# Redesigning a minibinder for an SRPBCC family protein

The target is an SRPBCC family protein from Bacteroidaceae.

Target sequence: MSAINGKIIERIVYIPANTAFESFSKFLKLKKYSIGESNTTTGHLVFKTSLGGFRYILYNGNYIFSCDIISFDENRTRIKLQGVFSCDAEINLFESLFNSSAKLGEKIIREFANYCEKK

Starting binder sequence: SELEAAKAGLAVLEAQGPNVTSRALVDFHGRHSDALARLRQSKDPDLRRQAIEVTRTHARLLEAAFDRSKRQ

Here is the predicted structure of the unmutated complex.
């Protein structure tokens, strides 16, 4: 059986890294996600989702994502997400939820890419 | 063993107290989540119980670290 969880979600966006960091931070604020530690020099930030999804509301849980915004070249940036589901519900339900952090990460990255294209 | 590696890694992070970062705890997840997921499916109930406890403790530490970083 293949291992599932801890998946890093990556995408290239066609903007410079400093612009990508600012745009991603703004995008997260528009989604009402909480931003924790944020360092523009290293391109590192951590954020927590809001209670937006039905499954999050049911389990009183959130996803916390570590994000790396890394220059690919002068005009392109690689964005890497890795998420963890934070929940105090019974662990027996958590196995399907660990897979859902990758699905949510893919959704966030896709939505951000669309956000960048509208600019 | 994979369980002992996860327990040791978590103990190191736990020992950092309020200095542990949410990023370090997400990195712990990246290193150990596959093994912990398999152990939560183990036929050995003691291995299952311990894997569940490591998973829960990690989640609590991560929440606390994130909340501290928000207040800064």
């Amino acid at each position: 059986m293949s291992a599932i969880n801890g998946k890093i979600i990556e995408r290239i966006v066609y903007i410079p890294a400093n612009t990508a960091f600012e745009s991603f931070s703004k995008f997260l604020k528009l989604k009402k996600y909480s931003i924790g530690e944020s360092n523009t020099t290293t391109g590192h930030l951590v954020f927590k989702t809001s209670l937006g999804g039905f499954r999050y509301i049911l389990y009183n849980g959130n996803y916390i994502f570590s994000c790396d915004i890394i220059s690919f070249d002068e005009n392109r940036t690689r964005i890497k997400l890795q998420g963890v589901f934070s929940c105090d519900a019974e662990i027996n339900l958590f196995e399907s939820l660990f897979n859902s952090s990758a699905k949510l990460g893919e959704k966030i990255i896709r939505e951000f890419a669309n956000y960048c294209e509208k600019k | 063993s994979e369980l002992e590696a996860a327990k040791a890694g978590l103990a190191v992070l736990e020992a950092q107290g309020p200095n542990v970062t949410s990023r370090a705890l997400v990195d712990f997840h990246g290193r150990h989540s596959d093994a912990l997921a398999r152990l939560r499916q183990s036929k050995d109930p003691d291995l299952r119980r311990q894997a569940i406890e490591v998973t829960r403790t990690h989640a609590r530490l991560l929440e606390a670290a994130f909340d501290r970083s928000k207040r800064q």

All structures and outcomes here are computed predictions; none is measured in an assay.

## 1. What does Q41R do?

Result: Predicted binding is essentially unchanged. Gln41, on the binder's second helix, has no steady partner, and the longer arginine only grazes the target's Glu95, forming no salt bridge despite their opposite charges. The starting sequence remains the reference, the best design so far.

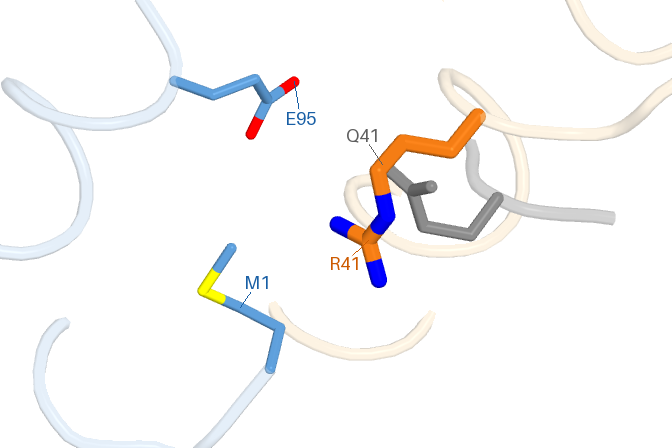
Q41R near target Met1 and Glu95, with the old side chain gray, the new one orange and target residues blue. Only one of the repeated predictions is pictured each time, with dashes for its possible hydrogen bonds; the description keeps to bonds found in a majority of the models.

## 2. Does the charge reversal R31E matter?

Result: The calculation shows no real preference, so the reference stays. Neither arginine nor glutamate at this helix 2 position makes steady contact with the target. Binder residues Val26 and Leu62 lose their packing against target Val84, at no apparent cost.

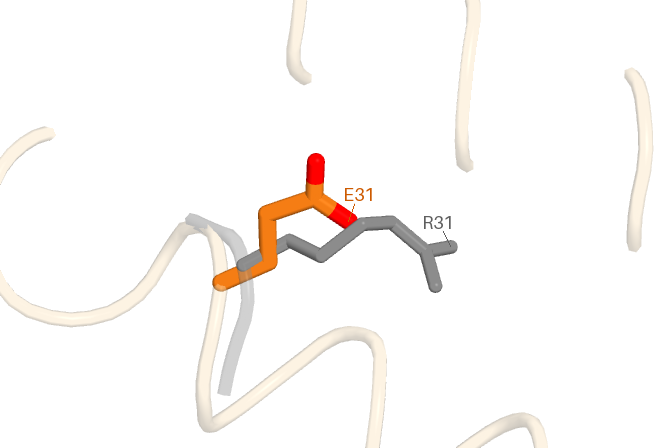
R31E, with no target residue close enough to draw.

## 3. How does S22A+K70L fare?

Result: The pair brings a large predicted gain and becomes the reference. On binder helix 2, Ser22 only brushes target Val46, whereas Ala22 makes a backbone hydrogen bond to target Glu37. Its neighbors join in: Thr21 rests against Glu37, and Arg23 bonds to it through the backbone.

On helix 3, Leu70 skims the target around Ser34 and Ile35, much as lysine does. The contacts suggest that alanine lets the start of helix 2 settle against Glu37, but neither change is tested alone.

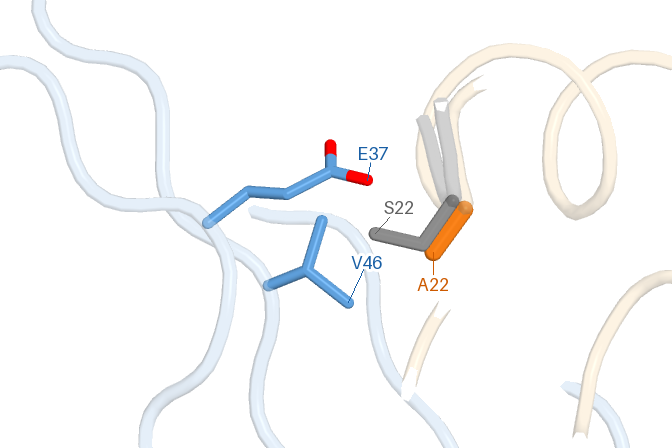
S22A beside target Glu37 and Val46.

## 4. What comes of adding a hydroxyl with A59S?

Result: Predicted binding is improved, and the change is carried forward. On binder helix 3, Ala59 lightly touches target Ser86 and Cys87. Serine instead hydrogen-bonds to target Asn92, plausibly helping by adding a polar contact with little bulk. Binder Ile52 and Arg56 also gain packing against target Leu93 and Glu90, respectively.

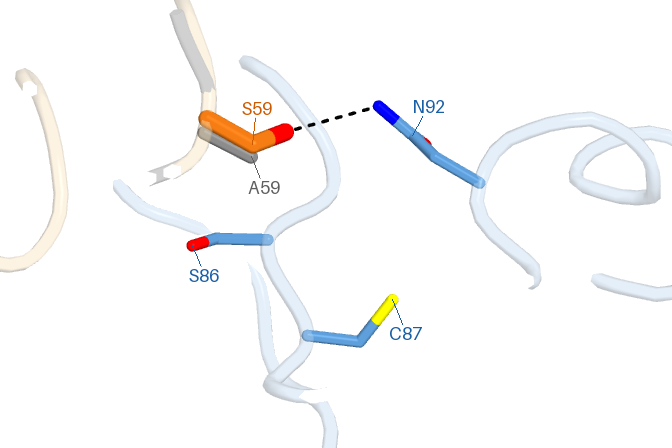
A59S with target Ser86, Cys87 and Asn92.

## 5. What is the effect of S69H?

Result: This change is expected to hurt and is dropped. Ser69, late in binder helix 3, lies against target Gly36 and Glu37, while histidine keeps only Glu37. A small side chain may sit more closely against the glycine's exposed backbone than a ring can.

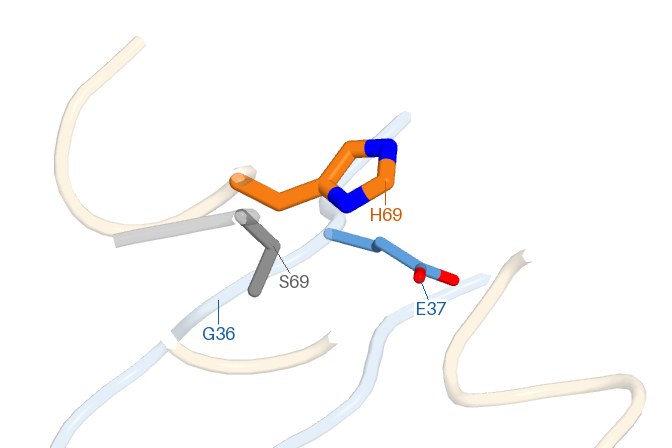
S69H next to target Gly36 and Glu37.

## 6. What happens with A22I+V26F+S59T?

Result: The calculation strongly disfavors this design, and the reference holds. Binder Phe26 extends beyond valine's partners, target Ser66 and Gln82, to residues including Ile64 and Val84. However, the backbone bonds from binder positions 22 and 23 to target Glu37 disappear, and Thr59 trades the bond to target Asn92 for packing on Ser86. Extra packing apparently fails to make up for lost hydrogen bonds, though each change's share is unknown.

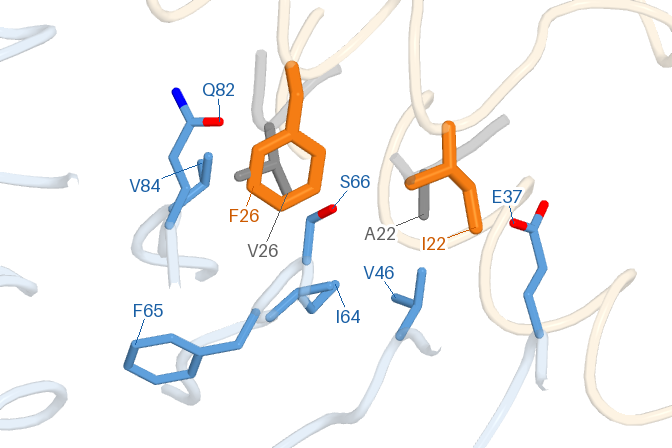
V26F and A22I among target residues including Glu37, Val46, Ile64, Ser66 and Gln82.

## 7. Where does G30T+T55Q+F66S lead?

Result: It leads to a large predicted loss and is discarded. Binder Phe66 covers a patch of target strands made of Ser34, Gly36, Val46, Phe47, Lys48 and Ile64; serine scarcely reaches the last two. Binder Gln55 loses threonine's contact with target Asn92, although Thr30 gains packing on target Ile8 and a hydrogen bond to Gln82. Removing the aromatic ring is a likely cause, but this design does not isolate it.

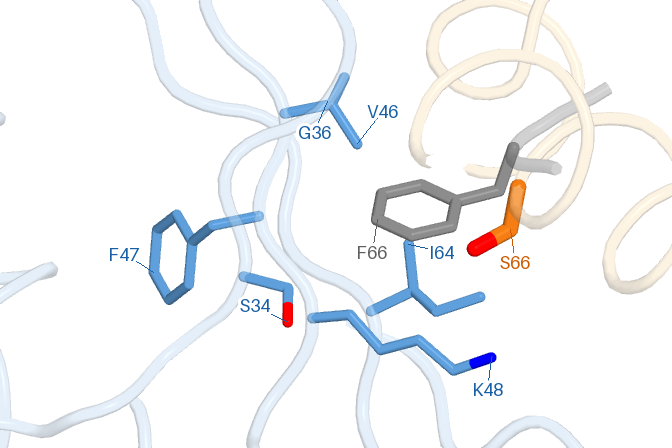
F66S with target Ser34, Gly36, Val46, Phe47, Lys48 and Ile64.

## 8. How does A22Y+H29L compare?

Result: Predicted binding is sharply reduced, so neither change is kept. In the reference, binder Ala22 bonds to target Glu37 and binder His29 leans on target Val84. The variant cannot be placed reliably, leaving its contacts unknown. Crowding by the bulky tyrosine is one possible explanation.

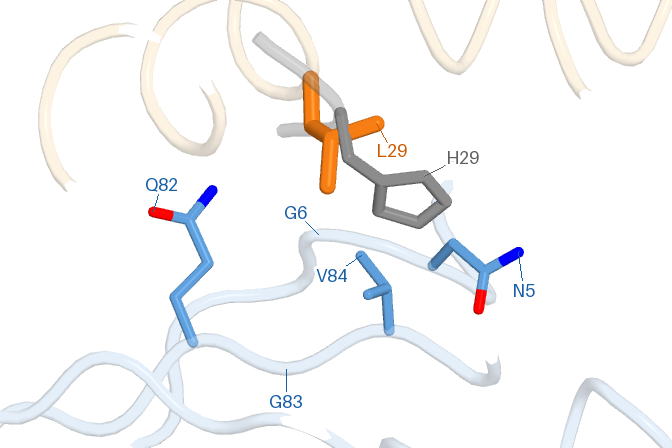
H29L near target Asn5, Gly6, Gln82, Gly83 and Val84.

## 9. What does A22F+D27A bring?

Result: The pair is computed to be highly unfavorable and is set aside. Binder Phe22 presses against target Glu37 and Val46, but both backbone bonds to Glu37 vanish, as does binder Arg23's hydrogen bond to target His44. D27A removes only a glancing contact with target Gln82, so suspicion falls more on the ring.

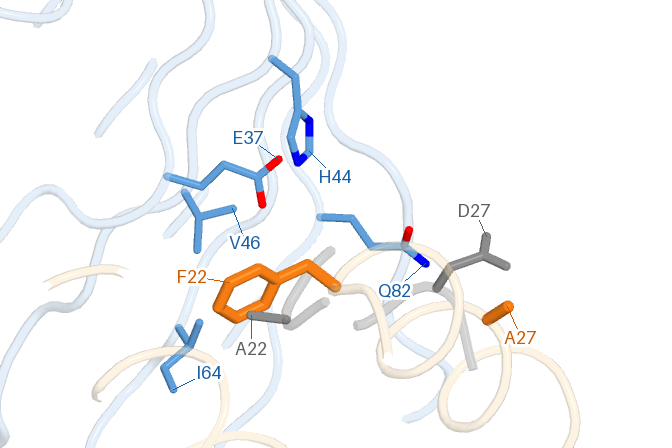
A22F and D27A with target Glu37, His44, Val46, Ile64 and Gln82.

## 10. What about A22F+D34P?

Result: The predicted loss is large, and the reference stands. Binder Phe22 now lies against target Val46 and Ile64, and the backbone bonds to Glu37 are again missing. Binder Pro34 gives up aspartate's contact with target Ala3 and may also distort helix 2, so both changes could contribute.

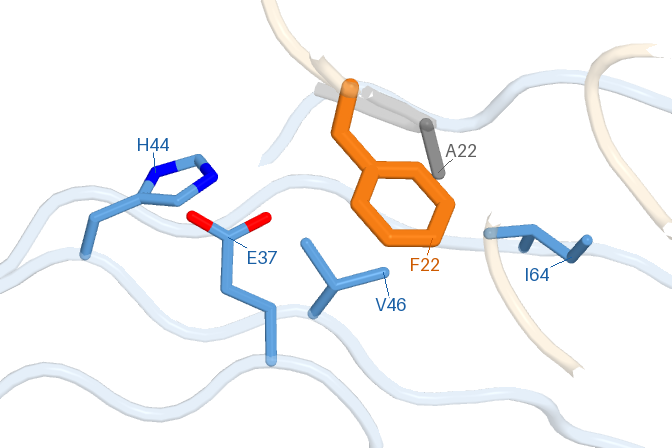
A22F beside target Glu37, His44, Val46 and Ile64.

## 11. How does V26S+H29L+D34I turn out?

Result: This combination is expected to hurt considerably and is not adopted. Binder Ser26 keeps target Ser66 but loses Gln82, Leu29 still meets target Val84, and Ile34 loses target Ala3. Elsewhere, contacts are both gained and lost. Thinner packing along helix 2 may matter, but the contacts do not clearly explain so large a drop.

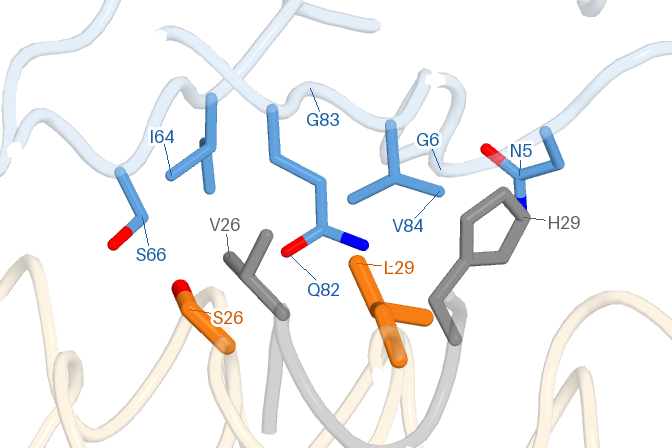
V26S and H29L facing target residues including Ser66, Gln82 and Val84.

## 12. What follows from R23P+G30D+L70A?

Result: Predicted binding is greatly reduced, and the design is rejected. No dependable arrangement of the complex emerges. In the reference, binder Arg23 bonds to target Glu37 and His44 and forms a salt bridge with Asp68, while binder Gly30 and Leu70 make only faint contact. Proline lacks both arginine's charge and its backbone NH, making it a plausible but unproven cause.

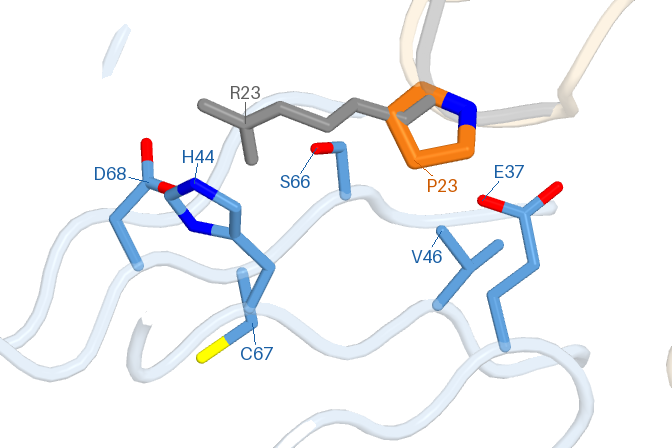
R23P laid onto the reference's pose, near target residues including Glu37, His44 and Asp68.

## 13. What does trimming a side chain with E63G do?

Result: Predicted binding stays about level, and the reference keeps Glu63. This helix 3 residue forms a salt bridge with target Lys48 and a hydrogen bond to Ser86, both lost with glycine. It also sits near the target's like-charged Asp88. Relief of that repulsion, or new bonds from binder Ser33 and Asp34 to the target backbone, may offset the loss.

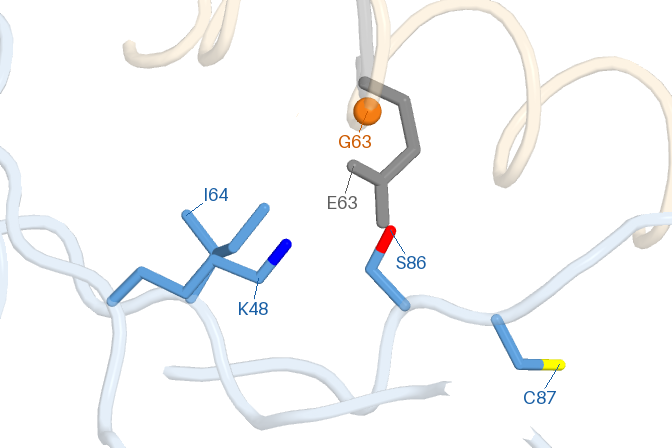
E63G with target Lys48, Ile64, Ser86 and Cys87.

## 14. How does F66N fare?

Result: It is strongly disfavored by the calculation, so Phe66 stays. With asparagine, the binder has no reliable placement on the target. This single change shows that position 66 matters, probably because a small polar amide cannot replace a broad nonpolar ring over target Val46, Phe47 and Ile64. That reading also fits the serine in design 7.

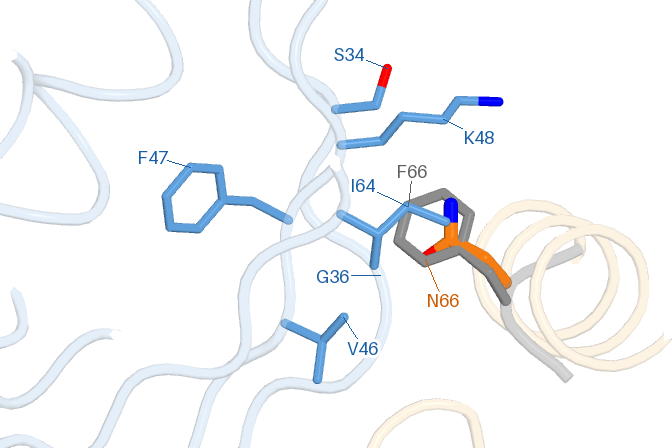
F66N among target Ser34, Gly36, Val46, Phe47, Lys48 and Ile64.

## 15. What happens with R31E+R40V+H58F?

Result: The trio is computed to be favorable and becomes the reference. Binder Arg40 only skims target Leu93 and Glu95, whereas Val40 nestles against the target's hydrophobic Phe94, Leu97 and Phe98. Binder Leu36 and Ala37 join this cluster, and His29 bonds to the backbone of target Ser96. On helix 3, Phe58 turns histidine's light touch on target Val84 into packing.

R31E makes no difference alone in design 2 and still contacts nothing. The gain therefore probably comes from one or both nonpolar replacements.

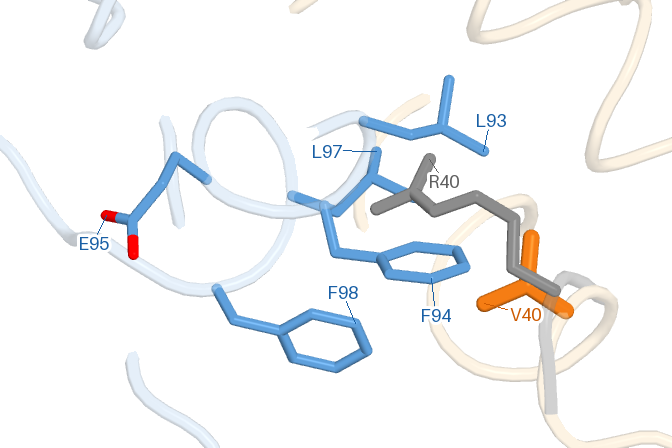
R40V with target Leu93, Phe94, Glu95, Leu97 and Phe98.

## 16. What does A22F do by itself?

Result: A large predicted loss follows, and Ala22 is retained. Alanine supports the backbone bond to target Glu37, while phenylalanine leaves the binder's position uncertain. Together with the designs carrying isoleucine or tyrosine here, this suggests that bulk keeps the start of helix 2 from seating.

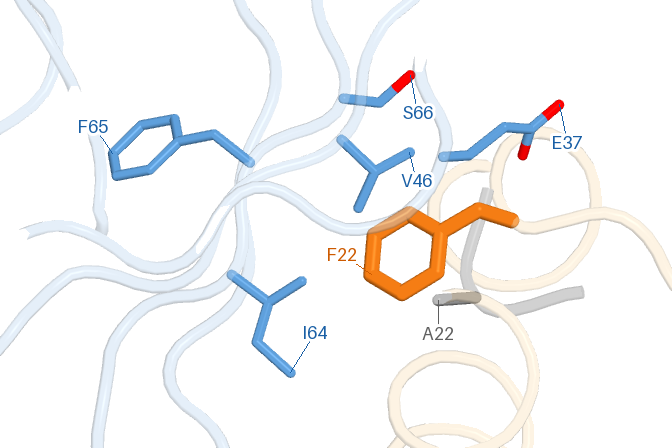
A22F near target Glu37, Val46, Ile64, Phe65 and Ser66.

## What this target wants from a binder

The best overall is design 15, carrying S22A+R31E+R40V+H58F+A59S+K70L. Its predicted binding is much improved over the start, and its interface is modelled with confidence.

Final binder sequence: SELEAAKAGLAVLEAQGPNVTARALVDFHGEHSDALARLVQSKDPDLRRQAIEVTRTFSRLLEAAFDRSLRQ

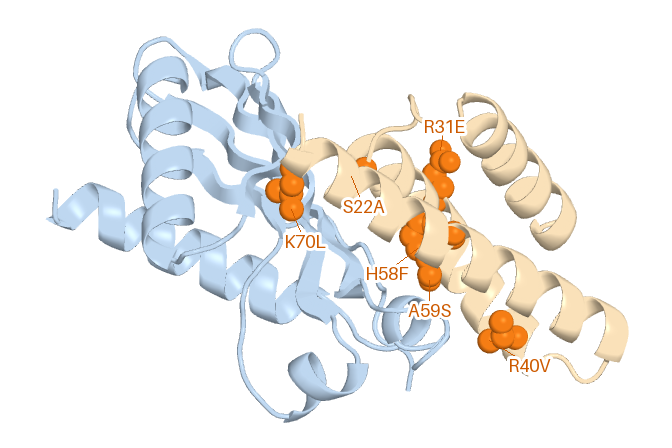
The final complex, with the target pale blue, the binder pale orange and side chains that differ from the start as orange spheres.

The predictions favor two anchors on the target's strands. One is a small Ala22 beside Arg23: both backbones bond to target Glu37, and the arginine pairs with target Asp68. The other is aromatic Phe66, spread over the target patch around Val46 and Ile64.

They also favor nonpolar contact, with binder Val40 against target Phe94, Leu97 and Phe98, and binder Phe58 against target Val84, although these two changes are only tested together. Serine is preferred over alanine at binder position 59, but in the final model it rests against target Ala89, so its earlier bond to Asn92 may not be the whole explanation. Binder positions 31, 41 and 63 tolerate the replacements tried.

The calculations argue against bulk at binder position 22, small polar residues at 66 and histidine at 69. Proline in helix 2 also looks risky, though that evidence comes only from combined changes.